Reading the interface of a minibinder against a polyketide cyclase family protein

The surface covered by this binder includes a strand near the target's N terminus, a helical stretch rich in tryptophan and lysine, and neighbouring strands and loops lined with aromatic and aliphatic side chains. It belongs to an Actinomycetota protein of the polyketide cyclase / dehydrase and lipid transport family.

Target sequence: MSRVRAQILPSEIPNTAAARITINAPAAKIFDLLANPRNHHLFDGSGTVKKAISGPERLSLGATFSMSMQIKLPYRIKNTVVAFEDDKKISWCHLMKWTWTYELEDLGIGSTQVTESFDASHIAPFARWWLQKTGAMAHNPKWMAKSLVALKAICES

Starting minibinder, 63 residues: DDEDPYDPNYYDEDDEDPDDPEEMQDHAEKVARDFVAANGGSPAATALALVMLKHTASVYYGQ

Predicted structure:
Amino acid sequence: MSRVRAQILPSEIPNTAAARITINAPAAKIFDLLANPRNHHLFDGSGTVKKAISGPERLSLGATFSMSMQIKLPYRIKNTVVAFEDDKKISWCHLMKWTWTYELEDLGIGSTQVTESFDASHIAPFARWWLQKTGAMAHNPKWMAKSLVALKAICES
Amino acid sequence: DDEDPYDPNYYDEDDEDPDDPEEMQDHAEKVARDFVAANGGSPAATALALVMLKHTASVYYGQ
């Protein structure tokens, strides 16, 4: 009996992280979920992403979308798409300019390798200091991996 | 064979969840308070800390 698992990838660059999973679904199916911000709450393992407030039903390069978030009190995050390649890659950032990226590689026979990565290596020095001081990066790989496990479950259901 | 000994490079669906989101936010709030105090409690330092707190959670949750 195999358990669903995501791989945490080693990081050679400070303030970066990546995780990877194999999903038994076509890249287009997975990408369509990622490309509509209304689906993002479905694979957020923490429960803090609540819903999309605005944005097109399908993202594109330069598109903006806003997400309703809640940890203690509700707040909003506005994202801008900074990379978009149909069925292969989508990336977005917000005011702090660190990026979230999903990269899809078709493995054939209805399976796709999905890599989620976070990159804060090129942000302003104060924002980098803040990430280090809060220790935010220490937990980031596990949350990314948990989200990929959730994404797999949705895409394979 | 299919059973894997512990491997820190993998996250299994049955693994313990990462830290509680509220605990992570509490730590970031402490960093914010320390930063503001180190800068004399100025309004500019306070405004910057609040902006940073708002976006810190996005590091944890993929958004």

At the outset, binder residues 9 to 13 pair backbone to backbone with target Val4, Ala6 and Ile8. An acidic loop leads into the first helix, which meets target Lys72, Trp130 and Trp143. The second helix lies against target Met96, Trp98 and Phe126. All structures and outcomes here are computed, and none has been checked by experiment. Each variant carries substitutions in the binder and is compared with the working design, the best one so far.

The variant p.Asp19Glu/p.Gln63His is predicted to be neutral. Binder Glu19 keeps the hydrogen bond to target His139, and binder His63 keeps the one to target His40 while also reaching Met67 and Trp92. The added contact brings no clear advantage, so the starting design stays.

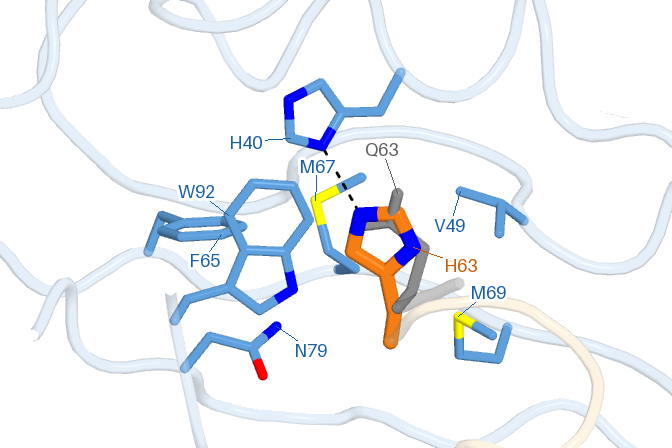
Binder p.Gln63His, with the old side chain gray, the new one orange, and target residues including His40, Met67 and Trp92 blue. Each close-up shows one of several predicted models, with close polar atoms joined by dashes; the text follows the consensus of the predictions, so the two can differ.

With p.Asp12Ile/p.Glu13Ser, computed binding stays about level. Binder Ile12 rests against target Arg3 and Arg5 but cannot form the aspartate's salt bridges, while binder Ser13 retains backbone pairing with target Val4 and adds a side-chain hydrogen bond to it. The preserved pairing may explain the tolerance.

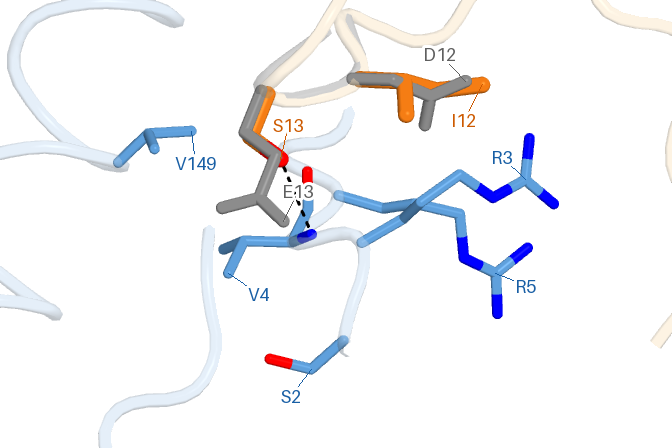
Binder p.Asp12Ile/p.Glu13Ser beside target Arg3, Val4 and Arg5.

In the second helix, p.Val51Trp is expected neither to help nor to hurt. Valine only grazes target Leu95 and Met96, whereas tryptophan settles against Met96. Losses elsewhere, including the hydrogen bond from binder Lys54 to the backbone of target Arg76, may offset that gain.

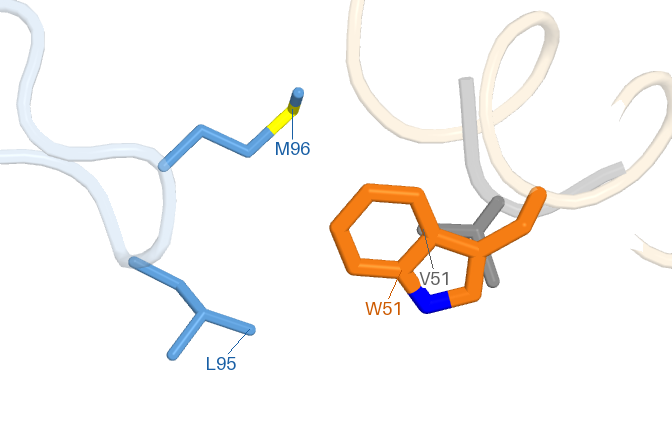
Binder p.Val51Trp with target Leu95 and Met96.

The pair p.His55Gln/p.Gly62Leu performs much like the working design in silico. Binder Gln55 stays against target Leu95, Met96 and Trp98 but gives up Ile77 and His94, which the histidine ring reaches. Binder Leu62, despite its bulk, makes only glancing contact.

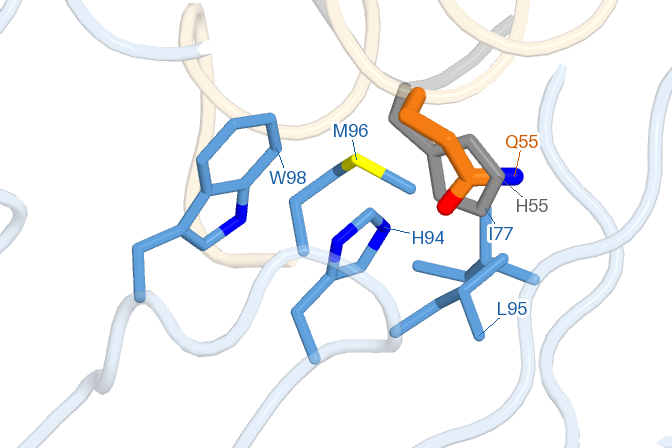
Binder p.His55Gln among target Ile77, His94, Leu95, Met96 and Trp98.

With p.Asp19Gly, in the loop before the first helix, the modelled interface improves. The side-chain hydrogen bond to target His139 disappears, but binder Pro18 now lies against that histidine and bonds to it through the backbone, and binder Asp17 reaches target Trp143. Glycine allows backbone angles that aspartate and glutamate disfavor, which may let the loop sit better. This variant becomes the working design.

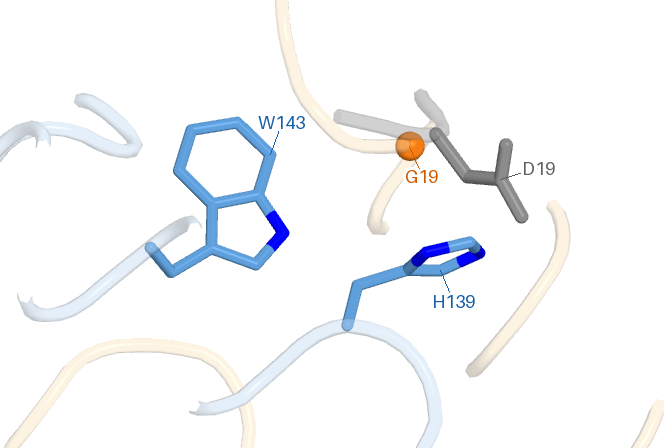
Binder p.Asp19Gly near target His139 and Trp143.

Computed binding changes little with p.Met52Thr. This second-helix residue still meets target Met96, Phe126 and Trp130, although it no longer reaches Ala127. The hydrophobic patch apparently accepts a shorter, uncharged side chain.

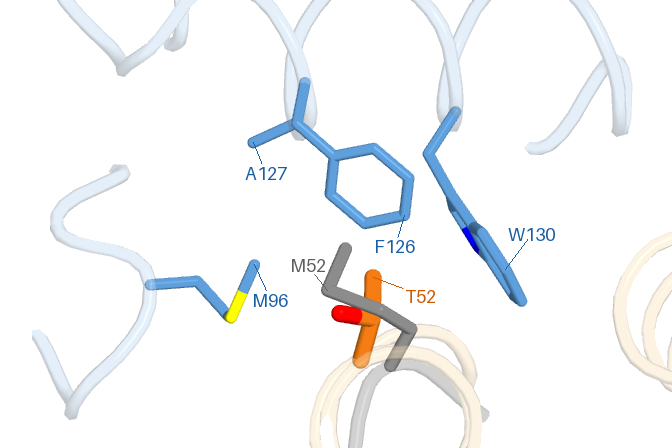
Binder p.Met52Thr facing target Met96, Phe126, Ala127 and Trp130.

Near the C terminus, p.Gly62Ile is predicted to be neutral. Where glycine hardly engages the target, isoleucine contacts target His40, Phe43 and Asp44, and its backbone bonds to Trp92. The contacts do not explain why this brings no benefit.

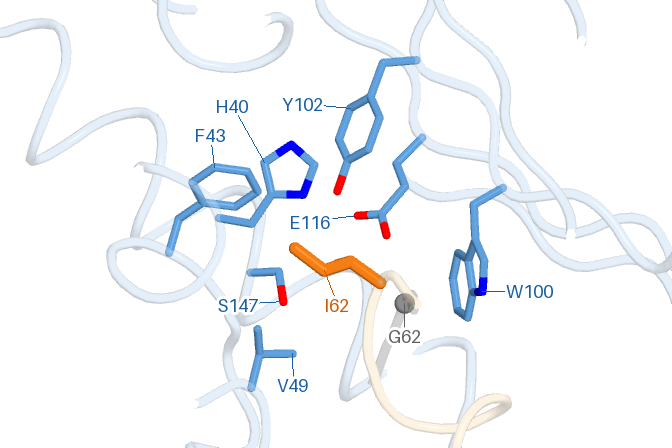
Binder p.Gly62Ile with target residues including His40, Phe43 and Trp100.

Shortening a first-helix side chain with p.Met24Ala leaves computed binding about the same. Methionine touches target Ala136, while alanine has no consistent partner, which suggests that this contact is dispensable.

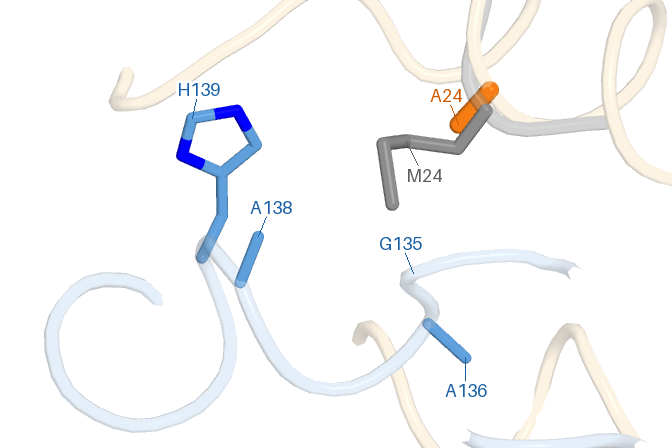
Binder p.Met24Ala near target Gly135, Ala136, Ala138 and His139.

On its own, p.Gly62Leu roughly matches the working design in silico. Glycine's faint contacts give way to backbone hydrogen bonds with target Trp92 and Trp100. As with isoleucine, a larger residue here offers no evident advantage, and glycine stays.

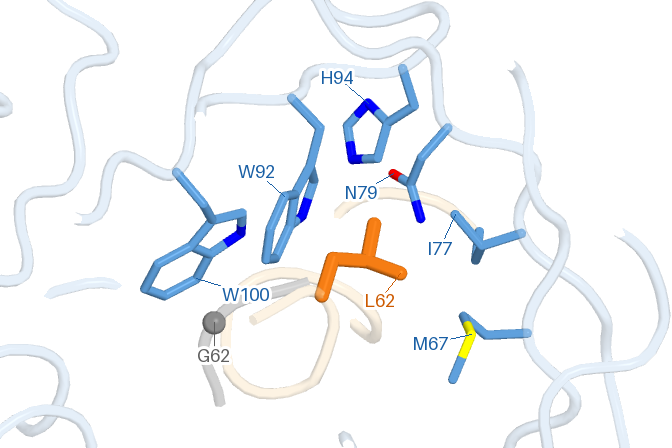
Binder p.Gly62Leu near target Trp92, His94 and Trp100, with the old binder laid onto the new pose.

The variant p.Tyr11Phe/p.Phe35Tyr is expected to make little difference. Binder residue 11 keeps its backbone pairing with target Ala6 and its contact with Ala145 and Lys146, while binder residue 35 remains against target Phe126 and Trp129. The rings seem to serve equally well with or without a hydroxyl.

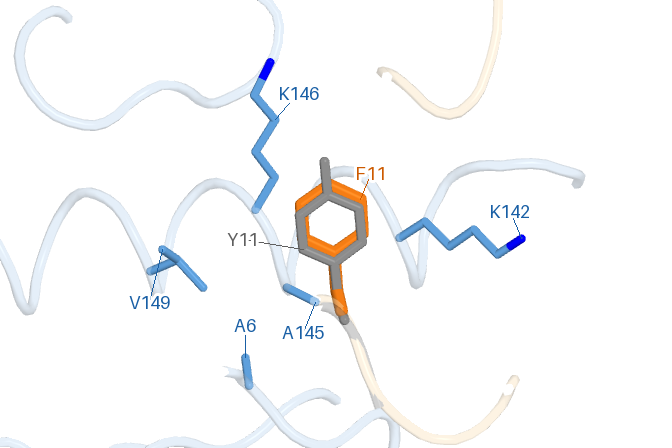
Binder p.Tyr11Phe with target Ala6, Ala145 and Lys146.

For p.Tyr60His, the prediction is neutral. Histidine preserves tyrosine's contact with target Ala136, bonds to its backbone, and also reaches Asn140 and Trp143. Meanwhile binder Met24 loses target Ala136 and binder Val59 loses target Met137, so gains and losses may cancel.

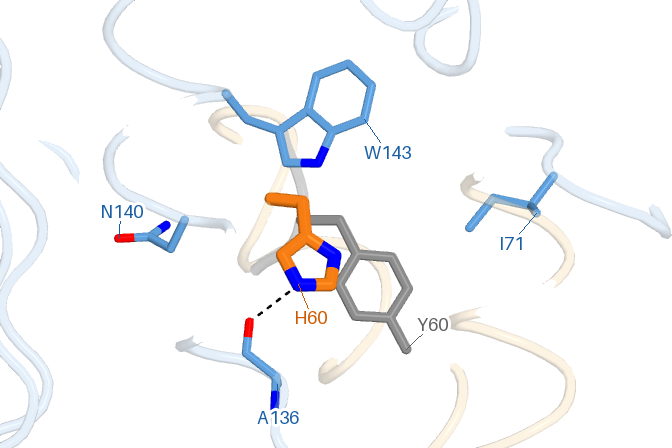
Binder p.Tyr60His among target Ile71, Ala136, Asn140 and Trp143.

Computed binding goes down with p.Met52Arg/p.Gln63Gly. Arginine brings a charge to the patch formed by target Met96, Phe126 and Trp130, and glycine removes the terminal side chain that rests on target Val49 and Met69. Either change could be costly, and this variant cannot separate them.

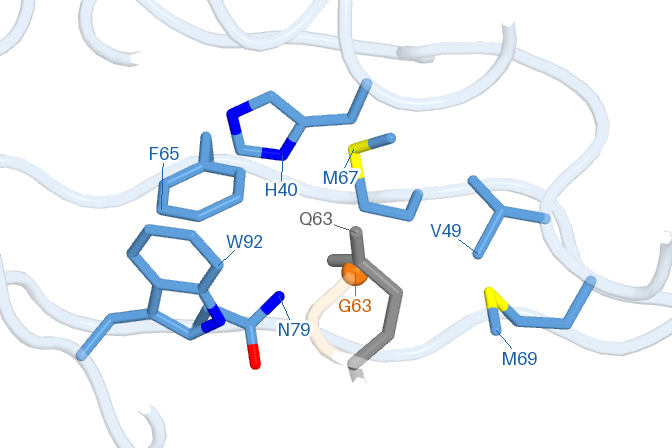
Binder p.Gln63Gly with target residues including Val49, Met69 and Trp92.

The variant p.Met52Asp/p.Ala57Phe underperforms in silico. Binder Phe57 meets the same target residues as alanine, Ile71 and Tyr75. Binder Asp52 loses target Ala127 and sets a carboxylate against Met96, Phe126 and Trp130. Stripping water from a charge is expensive, which would fit the results with threonine, arginine and aspartate, although neither charged residue is tested alone.

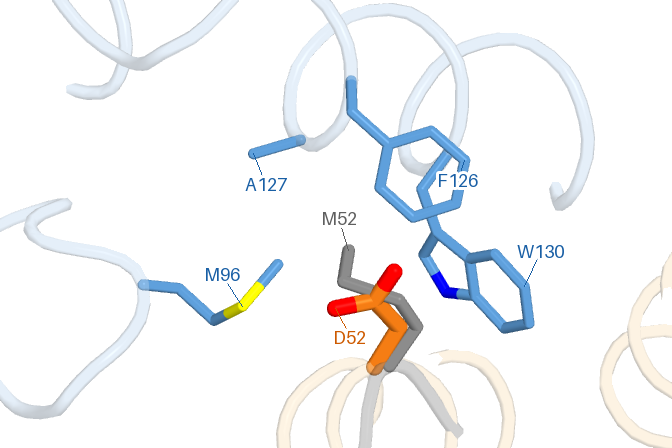
Binder p.Met52Asp facing target Met96, Phe126, Ala127 and Trp130.

In the first helix, p.Met24Lys/p.Val31Ala is predicted to be deleterious. Binder residue 24 shifts from target Ala136 to His139, and binder residue 31 loses its close fit against target Lys133 and Thr134. Since alanine is tolerated at position 24, the missing valine or the new charge is a likelier cause than the missing methionine.

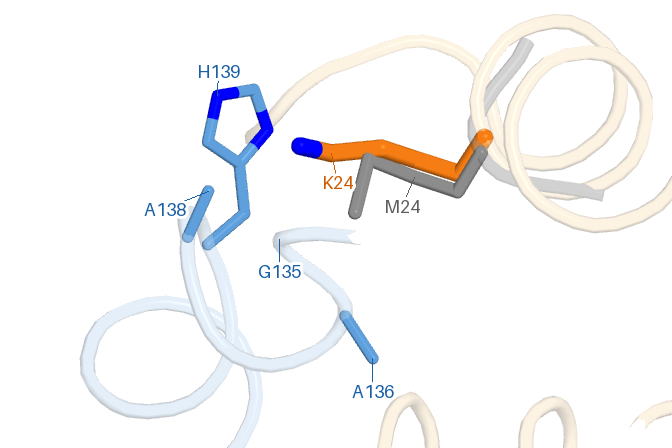
Binder p.Met24Lys near target Ala136 and His139.

Computed binding goes up with p.Gln25His/p.His55Tyr. Both positions keep their partners: target Ile71 and Lys72 for binder His25, and target Ile77, His94, Leu95, Met96 and Trp98 for binder Tyr55. A salt bridge also appears between binder Asp2 and target Arg3. The larger ring may fill its mostly hydrophobic site better, but neither substitution can be credited alone. Both enter the working design.

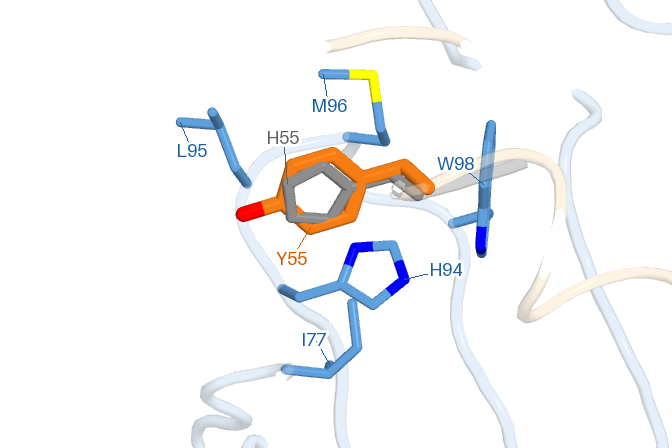
Binder p.His55Tyr among target Ile77, His94, Leu95, Met96 and Trp98.

With p.Asn9Phe/p.Ala49Arg, the modelled interface deteriorates. Binder Phe9 keeps backbone pairing with target Ile8 and adds side-chain contact, while binder Arg49 finds no stable partner where alanine brushes target Trp130. Target Lys72 loses its contact with binder His25 and its salt bridge to binder Glu29, so the cost may arise away from the substituted sites.

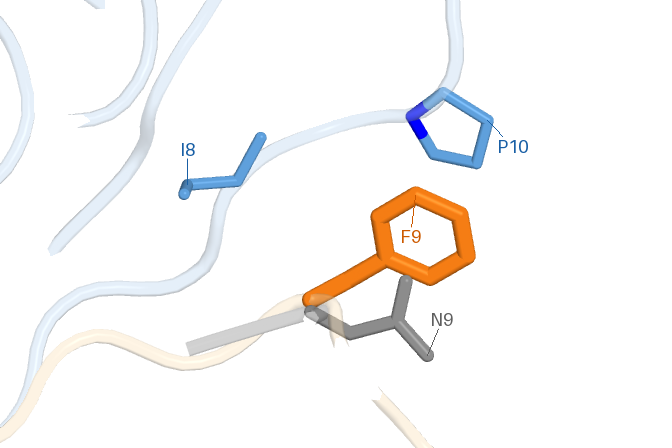
Binder p.Asn9Phe beside target Ile8 and Pro10.

The second-helix pair p.Val51Leu/p.Ser58Ala outperforms the working design in silico. Leucine lies against target Leu95 and Met96, across a gap that valine scarcely spans. Alanine trades serine's hydrogen bond to target His94 for nonpolar contact with Met69, and binder His25 and Lys54 both engage target Tyr75. Closer hydrophobic contact and the greater helix propensity of both new residues are plausible contributors. The two are carried forward together.

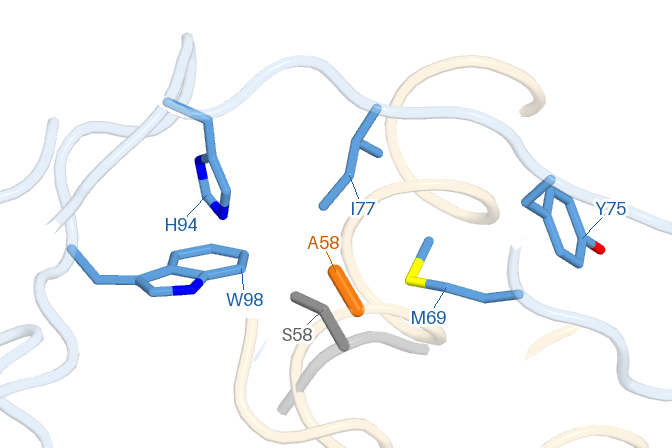
Binder p.Ser58Ala with target Met69, Tyr75 and His94.

The variant p.Asp17Pro/p.Phe35Tyr is expected to hurt severely. Proline abolishes the loop's salt bridge to target Lys146 and restricts the backbone. Tyrosine keeps target Phe126 and Trp129 but loses Trp130, and binder His25 parts from target Tyr75. Because p.Phe35Tyr is tolerated in an earlier pair, suspicion falls on the proline, though no variant isolates it.

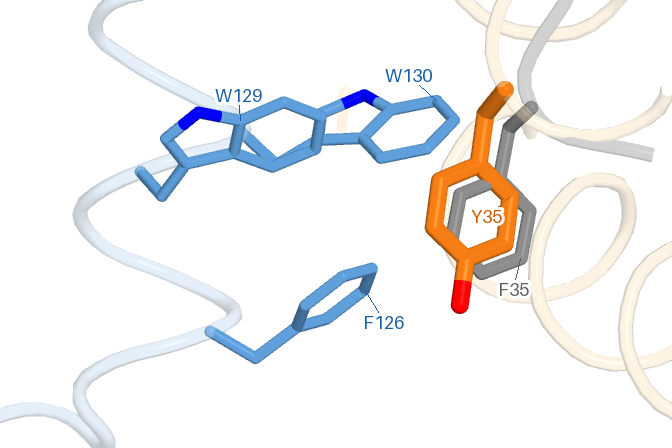
Binder p.Phe35Tyr against target Phe126, Trp129 and Trp130.

The loop substitution p.Asp14Asn is predicted to be deleterious. Aspartate has no lasting target contact here, and asparagine only skims target Arg3. Elsewhere, binder Asp12 loses its salt bridge to target Arg5 and binder His25 its hydrogen bond to target Tyr75. Less negative charge near the arginines may matter, but the residue's own contacts do not explain the result.

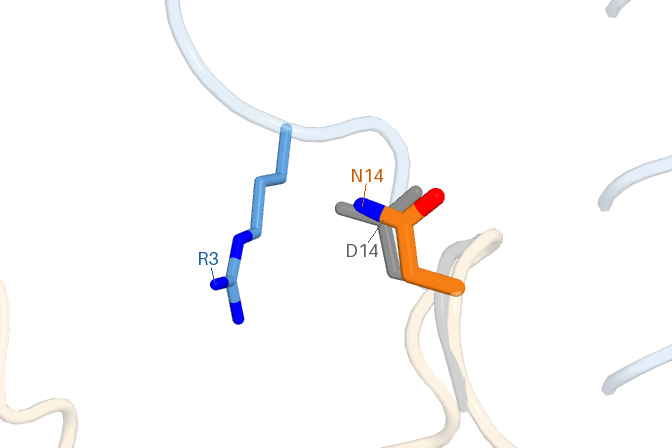
Binder p.Asp14Asn near target Arg3.

The best design overall carries p.Asp19Gly/p.Gln25His/p.Val51Leu/p.His55Tyr/p.Ser58Ala. It far outperforms the starting design in silico, and its interface is predicted with confidence.

Final sequence: DDEDPYDPNYYDEDDEDPGDPEEMHDHAEKVARDFVAANGGSPAATALALLMLKYTAAVYYGQ

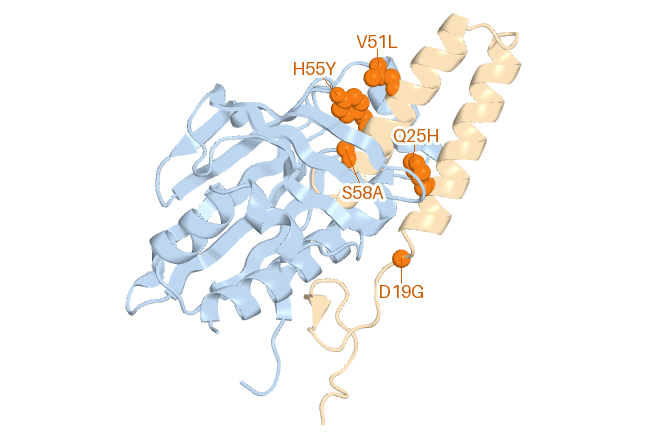
The whole final complex, with the target pale blue, the binder pale orange and the side chains that differ from the start as orange spheres.

The predictions favor a binder whose residues 9 to 13 pair with the target's N-terminal strand, with an aromatic ring at position 11. The following loop does best with aspartate at 14, aspartate at 17 facing target Lys146, and glycine at 19, beside the proline that meets target His139. In the first helix, the favored design sets His25 against target Ile71 and Tyr75, acidic residues 26 and 29 against target Lys72, Val31 against target Lys133 and Thr134, and an aromatic residue 35 against target Phe126 and Trp129.

Along the second helix, the predictions favor a largely hydrophobic face: leucine at 51, an uncharged residue at 52, tyrosine at 55 and alanine at 58, together covering target Met69, Ile77, Leu95, Met96, Trp98, Phe126 and Trp130. The support for binder positions 25 and 55, and for 51 and 58, comes from pairs. Added contacts from substitutions at binder positions 60, 62 and 63 bring no computed gain. The predictions argue against asparagine at 14 and, less certainly because these come in paired substitutions, against proline at 17, a charge at 52, lysine at 24 with alanine at 31, and phenylalanine at 9 with arginine at 49.